The target is a TCTP domain-containing protein from octopus, a member of a widely conserved eukaryotic family. The chain modelled here may be only one domain of the full protein.

Target sequence: MIIYKDIVTGDELFSDAYPMKELHGIAFEVEGKYITGQSETFDIGANPSAEEASETYNDVGASGINIVLYHRLVEVYIDKPYFKDHLKSSTKKIVDMLTETNKDRVEPFKASAVILVKELIKRFKELRFFVGESNEIGTFMILDHREDQTPFFIVLKDGLEMVKC

The binder is a small helical protein of 63 residues.

Starting binder sequence: SSEEFLEKLKEALRKHGPNLSLEEMVDVIREFAEEQGIDPNEFFKRYMFTKKFLEELKKEVAQ

The site on the target is built mostly from a loop, Val74 to Asp79, with Tyr77 at its centre. A helix carrying Pro81, Tyr82 and Asp85 flanks it on one side, and a second loop, Asn135 to Ile137, on the other. The surface is mixed: Tyr77, Tyr82 and Ile137 offer aromatic and greasy contact, while Glu75, Asp79 and Asp85 bring negative charge.

In the starting model, the binder's second helix laid Leu22, Glu23 and Val26 against Tyr77, and its Arg30 formed a salt bridge with Asp79. The third helix placed Asn41 and Phe44 near Tyr82. The loop after it carried Met48, Phe49 and Thr50 across the target's two loops, and the fourth helix began with Lys51 and Leu54 beside Tyr77. The structures and the binding effects described here were all computed, not measured, and only experiments could confirm them.

The first candidate made three replacements in the starting design: leucine in place of Phe44, tryptophan in place of Phe49 and isoleucine in place of Lys51. Together they were predicted to diminish binding by a large margin, so the starting design remained the current lead. Phe44 had touched Asp79 and Tyr82, while Phe49 and Lys51 had made backbone hydrogen bonds to Tyr77 and Glu75. The model gave no reliable placement for the variant, and the three effects could not be separated.

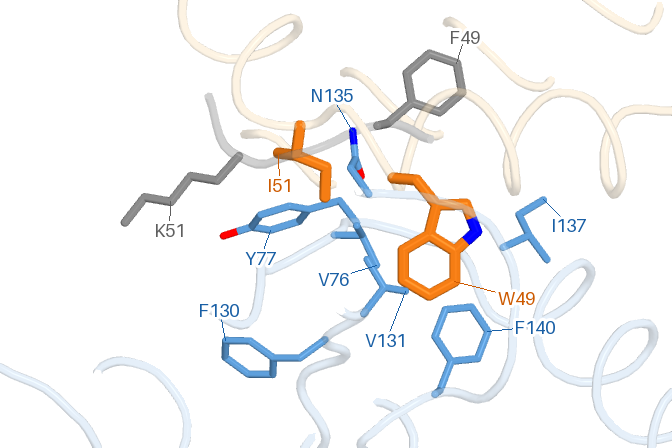
Binder replacements K51I and F49W, laid onto the earlier design's pose, with the old side chains in gray, the new ones in orange and target residues including Val76, Tyr77 and Ile137 in blue. Each close-up shows one of several predicted models, with close polar atoms joined by dashes; some don't hold up in repeat predictions, and the text doesn't count them.

The next candidate carried glutamate in place of Phe44. This single replacement was predicted to diminish binding greatly, and the current lead was kept. Phe44 had rested against the target's Asp79 and Tyr82. Glutamate gives up the aromatic ring and brings a negative charge towards Asp79, which probably repels it. No trustworthy pose emerged to show where it went.

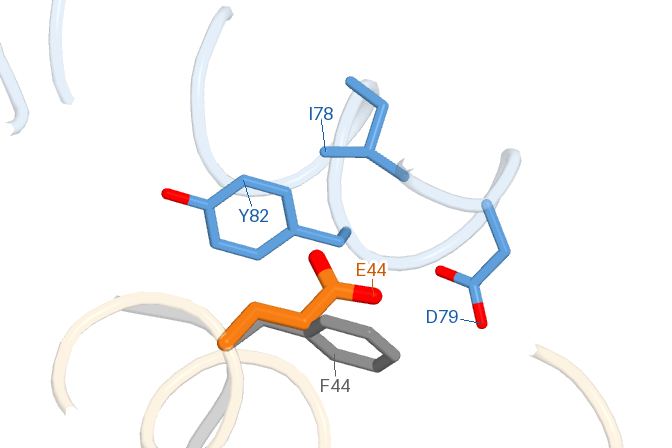
Binder replacement F44E, laid onto the earlier design's pose, near target residues Ile78, Asp79 and Tyr82.

Histidine in place of Arg30 came next, and it was predicted to diminish binding plainly; the arginine stayed. Arg30 had paired its charge with the target's Asp79 and also touched Pro81. Histidine kept the Pro81 contact and a hydrogen bond to Asp79, but the salt bridge was gone. The likely cost was the weaker positive charge, since histidine is mostly neutral at ordinary pH.

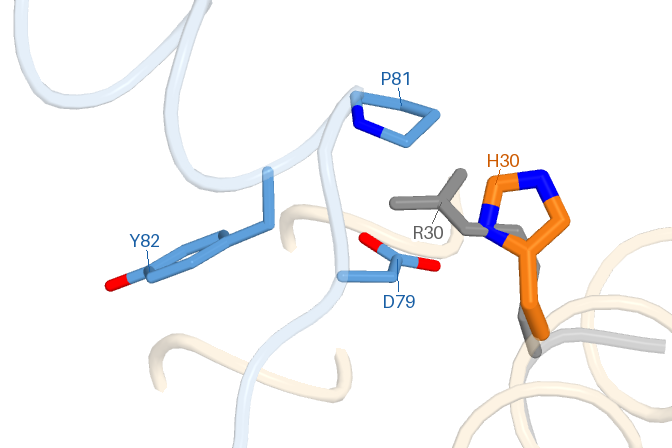
Binder replacement R30H beside target residues Asp79, Pro81 and Tyr82.

Another candidate put isoleucine in place of Leu54, a change of shape with almost no change in greasiness. It was nonetheless predicted to diminish binding by a wide margin, leaving the current lead in place. Leu54 had lain against the target's Tyr77. The variant's pose was too uncertain to read, but the result suggests that the shape of the side chain matters here as well as its greasiness.

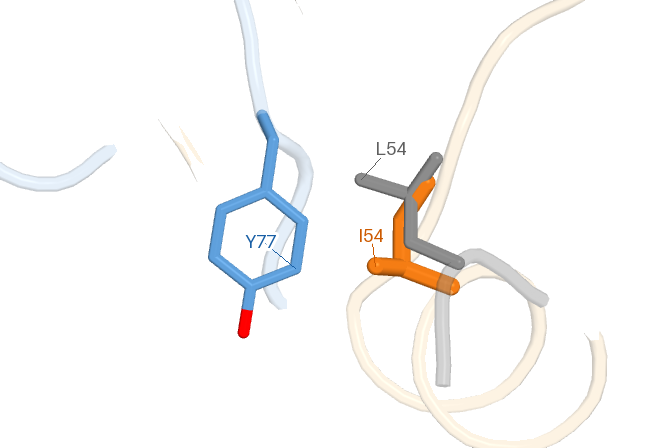
Binder replacement L54I beside target residue Tyr77.

With phenylalanine in place of Met48, binding was predicted to diminish, though not drastically, and methionine was retained. Met48 had touched the target's Val76, Asn135 and Ile137. Phenylalanine kept the last two and added Val131 and Glu136, but lost Val76, and Val26 on the binder's second helix lost Ile78. The bulkier ring may have fitted less well despite touching more residues.

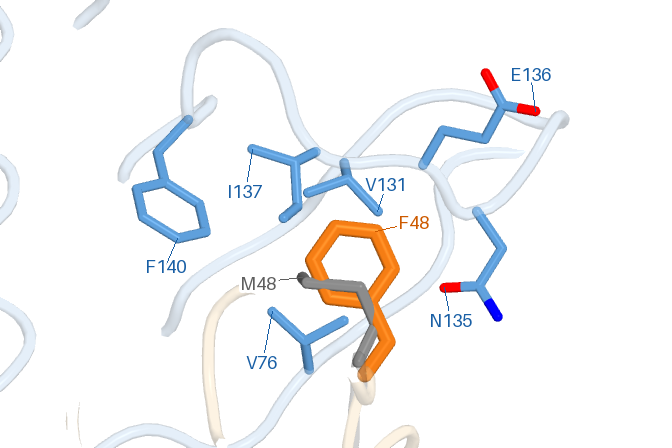
Binder replacement M48F among target residues Val76, Val131, Asn135, Glu136, Ile137 and Phe140.

The following candidate had proline in place of Thr50. Binding was predicted to diminish plainly, so the current lead did not change. Thr50 had touched the target's Val74; proline touched Asn135 instead. One contact was exchanged for another, and the contacts alone do not say why the exchange was unfavourable.

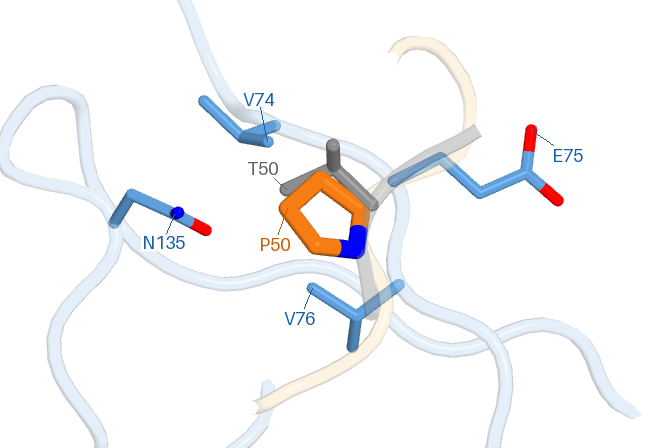
Binder replacement T50P near target residues Val74, Glu75, Val76 and Asn135.

Position 54 was then revisited with tyrosine in place of Leu54. This was predicted to diminish binding severely, and leucine was kept. The original side chain had sat against the target's Tyr77, where a second aromatic ring might look attractive. Tyrosine is much larger than leucine, however, and probably did not fit the same space. The model offered no dependable pose to check this.

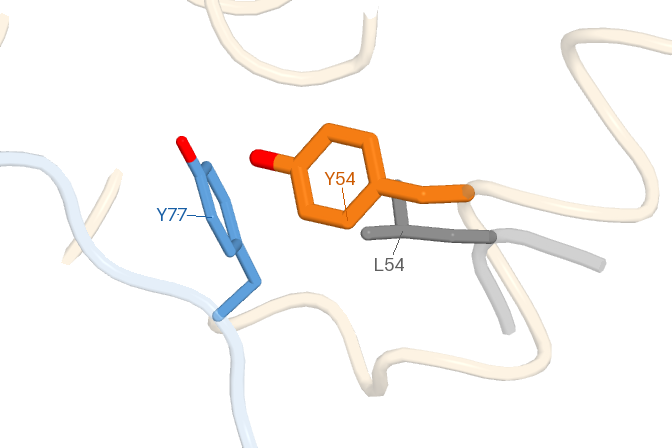
Binder replacement L54Y beside target residue Tyr77.

A triple candidate combined threonine in place of Asn41, threonine in place of Phe44 and isoleucine in place of Leu54. The set was predicted to diminish binding by a large margin, and none of it was carried forward. Asn41 had touched the target's Tyr82 and Asp85, Phe44 had touched Asp79 and Tyr82, and Leu54 had touched Tyr77. Isoleucine at 54 had already been predicted to be harmful alone, so this result says little about the two threonines.

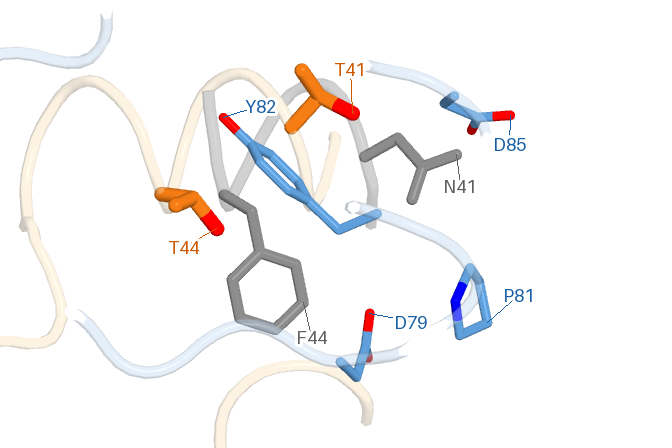
Binder replacements F44T and N41T near target residues Asp79, Pro81, Tyr82 and Asp85.

Glutamine in place of Arg30 was the next single replacement. It was predicted to diminish binding greatly, and Arg30 remained. Glutamine is polar but uncharged, so it cannot form the salt bridge that arginine made with the target's Asp79. That loss is the likeliest reason, although the variant's own contacts could not be modelled reliably.

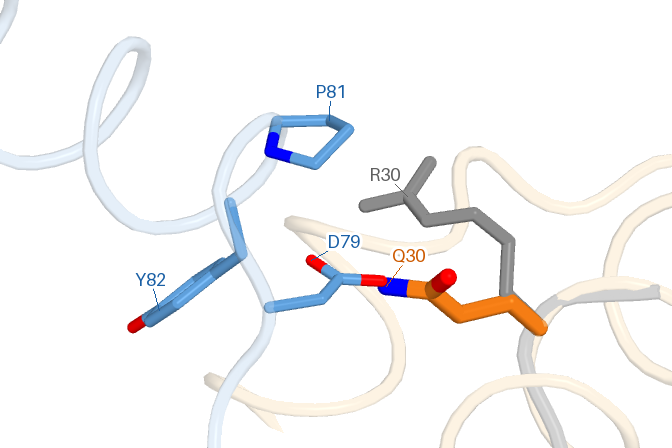
Binder replacement R30Q, laid onto the earlier design's pose, near target residues Asp79, Pro81 and Tyr82.

Alanine in place of Lys51 followed, and it too was predicted to diminish binding greatly; the lysine was kept. Lys51 had made a backbone hydrogen bond to the target's Glu75 and rested its side chain on Tyr77. With alanine, only marginal contact with those two residues was left, and Val26 lost Ile78. The much shorter side chain probably left part of Tyr77 uncovered.

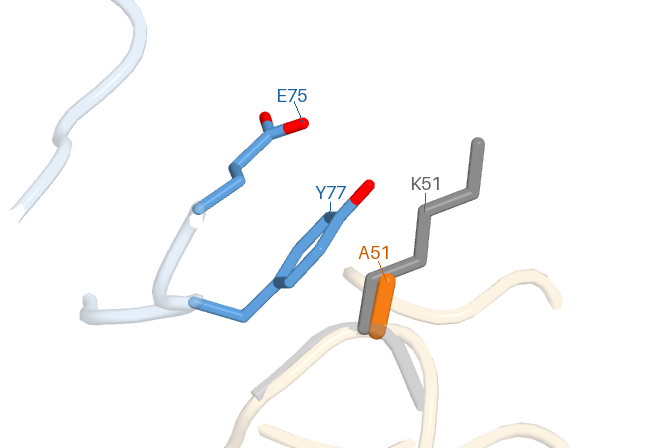
Binder replacement K51A beside target residues Glu75 and Tyr77.

Leucine in place of Phe49 was tried on its own. This replacement was predicted to boost binding plainly, and it became part of the current lead. The backbone hydrogen bond to the target's Tyr77 was unchanged, as might be expected of a bond that does not involve the side chain. Elsewhere, Val26 lost its contact with Ile78 and Phe44 lost Asp79. The listed contacts therefore do not account for the gain.

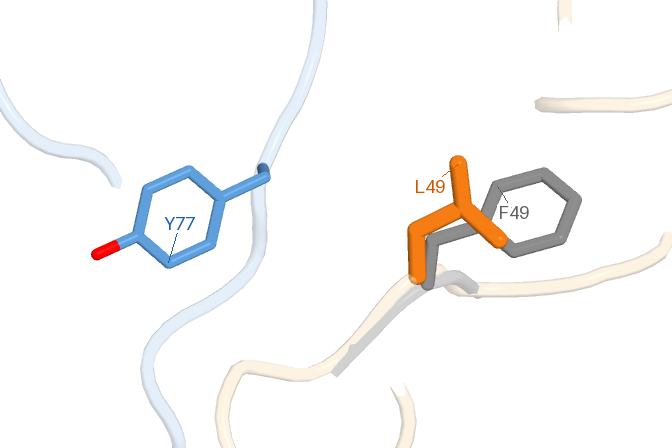
Binder replacement F49L beside target residue Tyr77.

On this Leu49 lead, a candidate combined histidine in place of Leu22, tryptophan in place of Arg30 and leucine in place of Phe44. Binding was predicted to diminish by a large margin, and the lead stood. Leu22 had touched the target's Tyr77, Arg30 had paired with Asp79, and Phe44 had touched Tyr82. Losing the arginine's charge probably hurt, but the shares of the three replacements cannot be told apart.

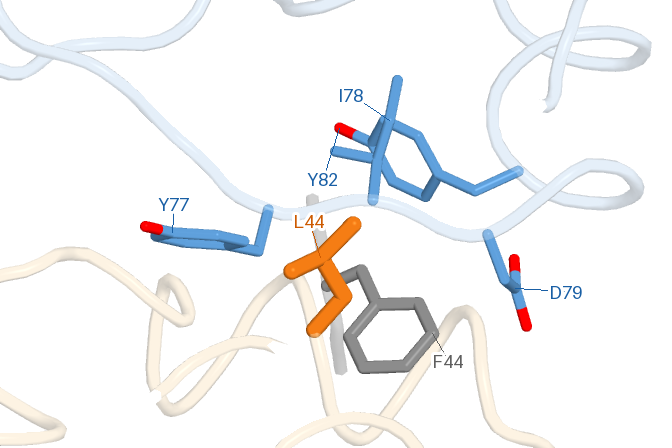
Binder replacement F44L near target residues Tyr77, Ile78, Asp79 and Tyr82.

Serine in place of Thr50 was predicted to diminish binding plainly, and threonine was retained. Serine is smaller by one methyl group, and it made only faint contact with the target's Val74 and its neighbours, where threonine had touched Val74 firmly. Lys45 also lost Ile137. The lost methyl group is a plausible cause in this background.

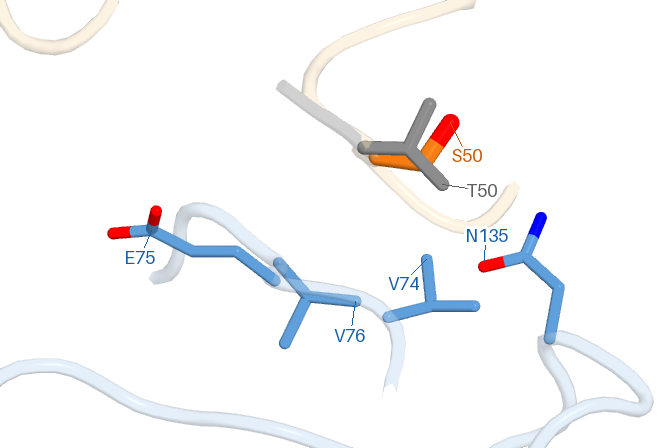
Binder replacement T50S near target residues Val74, Glu75, Val76 and Asn135.

The next candidate placed proline where Met48 had been. It was predicted to boost binding by a large margin and became the current lead, alongside Leu49. Methionine had touched the target's Val76, Val131, Asn135 and Ile137, whereas proline kept only Ile137. Thr50 gained Asn135, and Lys45 lost Ile137. Fewer contacts do not explain a large gain; one possibility is that proline, a rigid residue, helped hold the loop in a suitable shape.

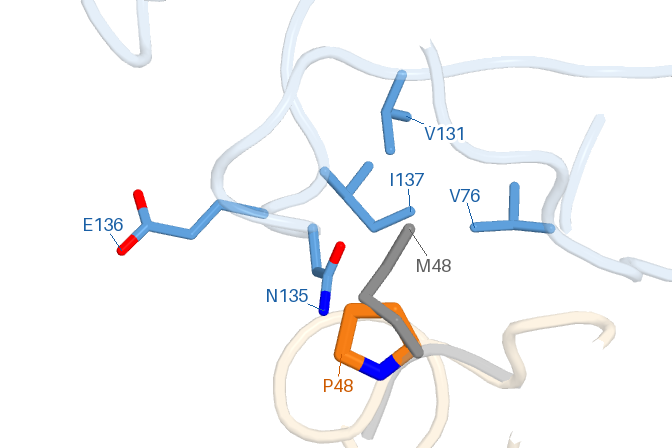
Binder replacement M48P among target residues Val76, Val131, Asn135, Glu136 and Ile137.

Three replacements were then made together: lysine in place of Arg30, isoleucine in place of Leu49 and leucine in place of Lys51. The group was predicted to diminish binding greatly, so the lead was unchanged. Lysine preserves the positive charge opposite the target's Asp79, but leucine removes the charge that Lys51 held near Glu75. No reliable pose was available, and the harm cannot be assigned to any one replacement.

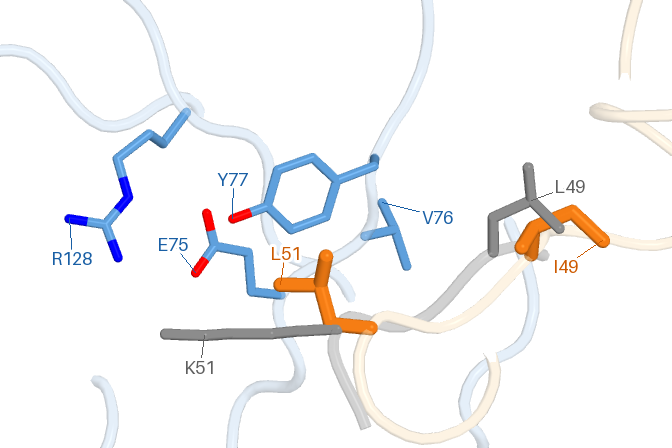
Binder replacements K51L and L49I, laid onto the earlier design's pose, near target residues Glu75, Val76, Tyr77 and Arg128.

Another combination used isoleucine in place of Val26, phenylalanine in place of Lys45 and methionine in place of Leu54. It was predicted to diminish binding plainly, and the lead was kept. Ile26 lost the target's Ile78 but held Tyr77 and Asp79, Phe45 exchanged Tyr82 for Ile137, and Met54 still touched Tyr77. Leu49 gained Tyr77, while Glu23 lost it and Lys51 lost Glu75. These mixed shifts do not identify a single cause.

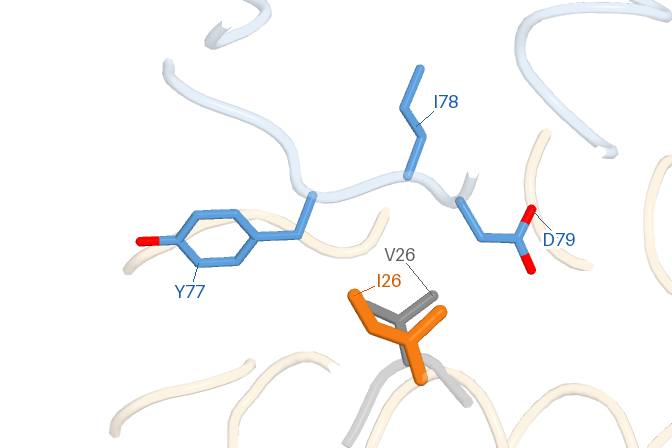
Binder replacement V26I near target residues Tyr77, Ile78 and Asp79.

Histidine in place of Thr50 was predicted to diminish binding by a large margin, and threonine stayed in the lead. Histidine still touched the target's Val74 but lost Asn135. Nearby, Lys45 lost Tyr82 and Lys51 lost its side-chain contact with Glu75. The larger ring probably disturbed its neighbours.

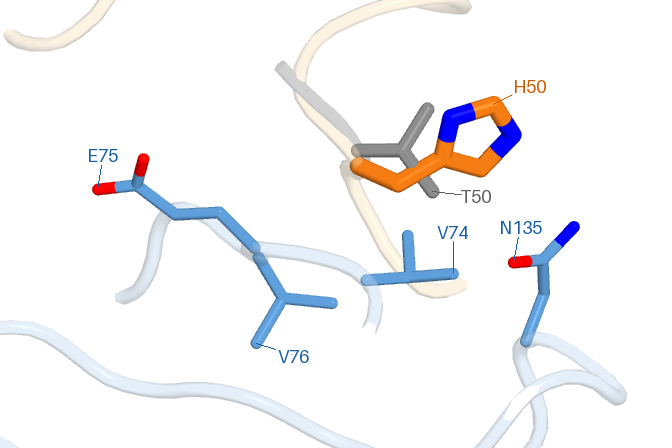
Binder replacement T50H near target residues Val74, Glu75, Val76 and Asn135.

A further triple candidate had alanine in place of Leu22, leucine in place of Lys45 and histidine in place of Leu49. Binding was predicted to diminish greatly, and none of the three was adopted. Leu22 had covered part of the target's Tyr77, and alanine is too small to do the same, which may have contributed. The model gave no dependable pose, and the replacements were not tested separately.

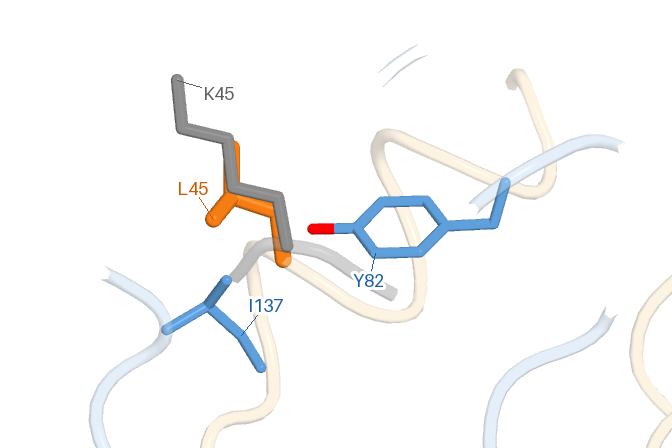
Binder replacement K45L, laid onto the earlier design's pose, near target residues Tyr82 and Ile137.

The last candidate joined leucine in place of Ala33, histidine in place of Lys45 and serine in place of Thr50. Together they were predicted to boost binding plainly, and all three entered the lead. Position 33 had no steady contact with the target before or after. His45 gained a hydrogen bond to Tyr82 and touched Ile137, while leaving behind the like charge of the target's Lys93. Ser50 again made only faint contact, but Pro48 gained Asn135. The new bond at 45 may have helped, though no single replacement can be credited.

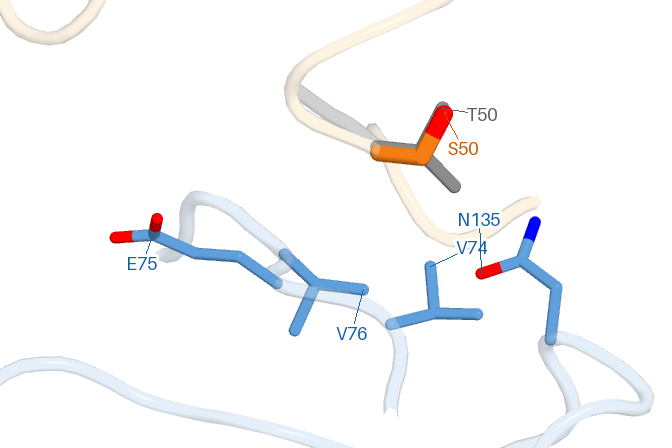
Binder replacement T50S near target residues Val74, Glu75, Val76 and Asn135.

That candidate was the overall best, predicted to bind far better than the starting design. It carried Leu33, His45, Pro48, Leu49 and Ser50.

Final binder sequence: SSEEFLEKLKEALRKHGPNLSLEEMVDVIREFLEEQGIDPNEFFHRYPLSKKFLEELKKEVAQ

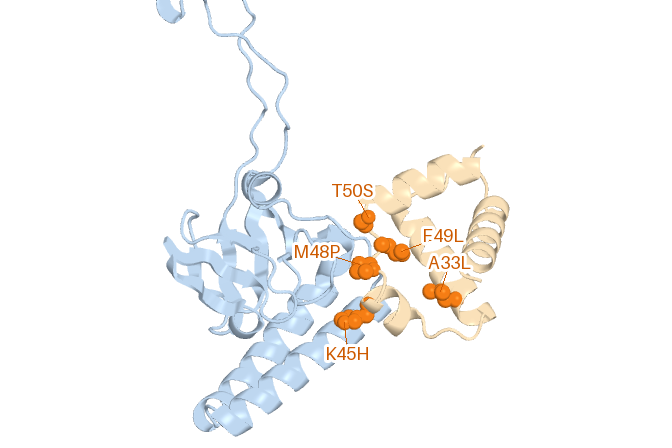
The whole final complex, with the target in pale blue, the binder in pale orange and the side chains that differ from the start shown as orange spheres.

For this target, the predictions favor a binder that covers Tyr77 with well-fitted greasy side chains and answers Asp79 with a full positive charge. Leucine is the safest choice at binder position 54: isoleucine and tyrosine were each predicted to be much worse alone, and methionine appeared only in a losing group. Leu22 also covers Tyr77, but it was only ever changed in company, so its own importance is less certain.

Arginine is favored at position 30. Histidine and glutamine both fell short there, and lysine was never tested by itself. At position 44, phenylalanine against Tyr82 is favored. Glutamate was clearly unfavorable in the predictions, while leucine and threonine failed only in combinations. Lys51 should keep its long side chain near Glu75 and Tyr77, since alanine was predicted to be costly.

In the connecting loop, the predictions favor proline at 48 and leucine at 49, even though the contacts explain neither gain. Bulk at 48 was unhelpful in the form of phenylalanine. Position 50 depends on its surroundings: proline, histidine and serine each lost when tried alone, yet serine belonged to the winning final set. Histidine at 45 is promising for its bond to Tyr82, but its separate effect is unknown. The main things to avoid are negative charge facing Asp79, loss of the positive charge at 30, and oversized or reshaped side chains against Tyr77.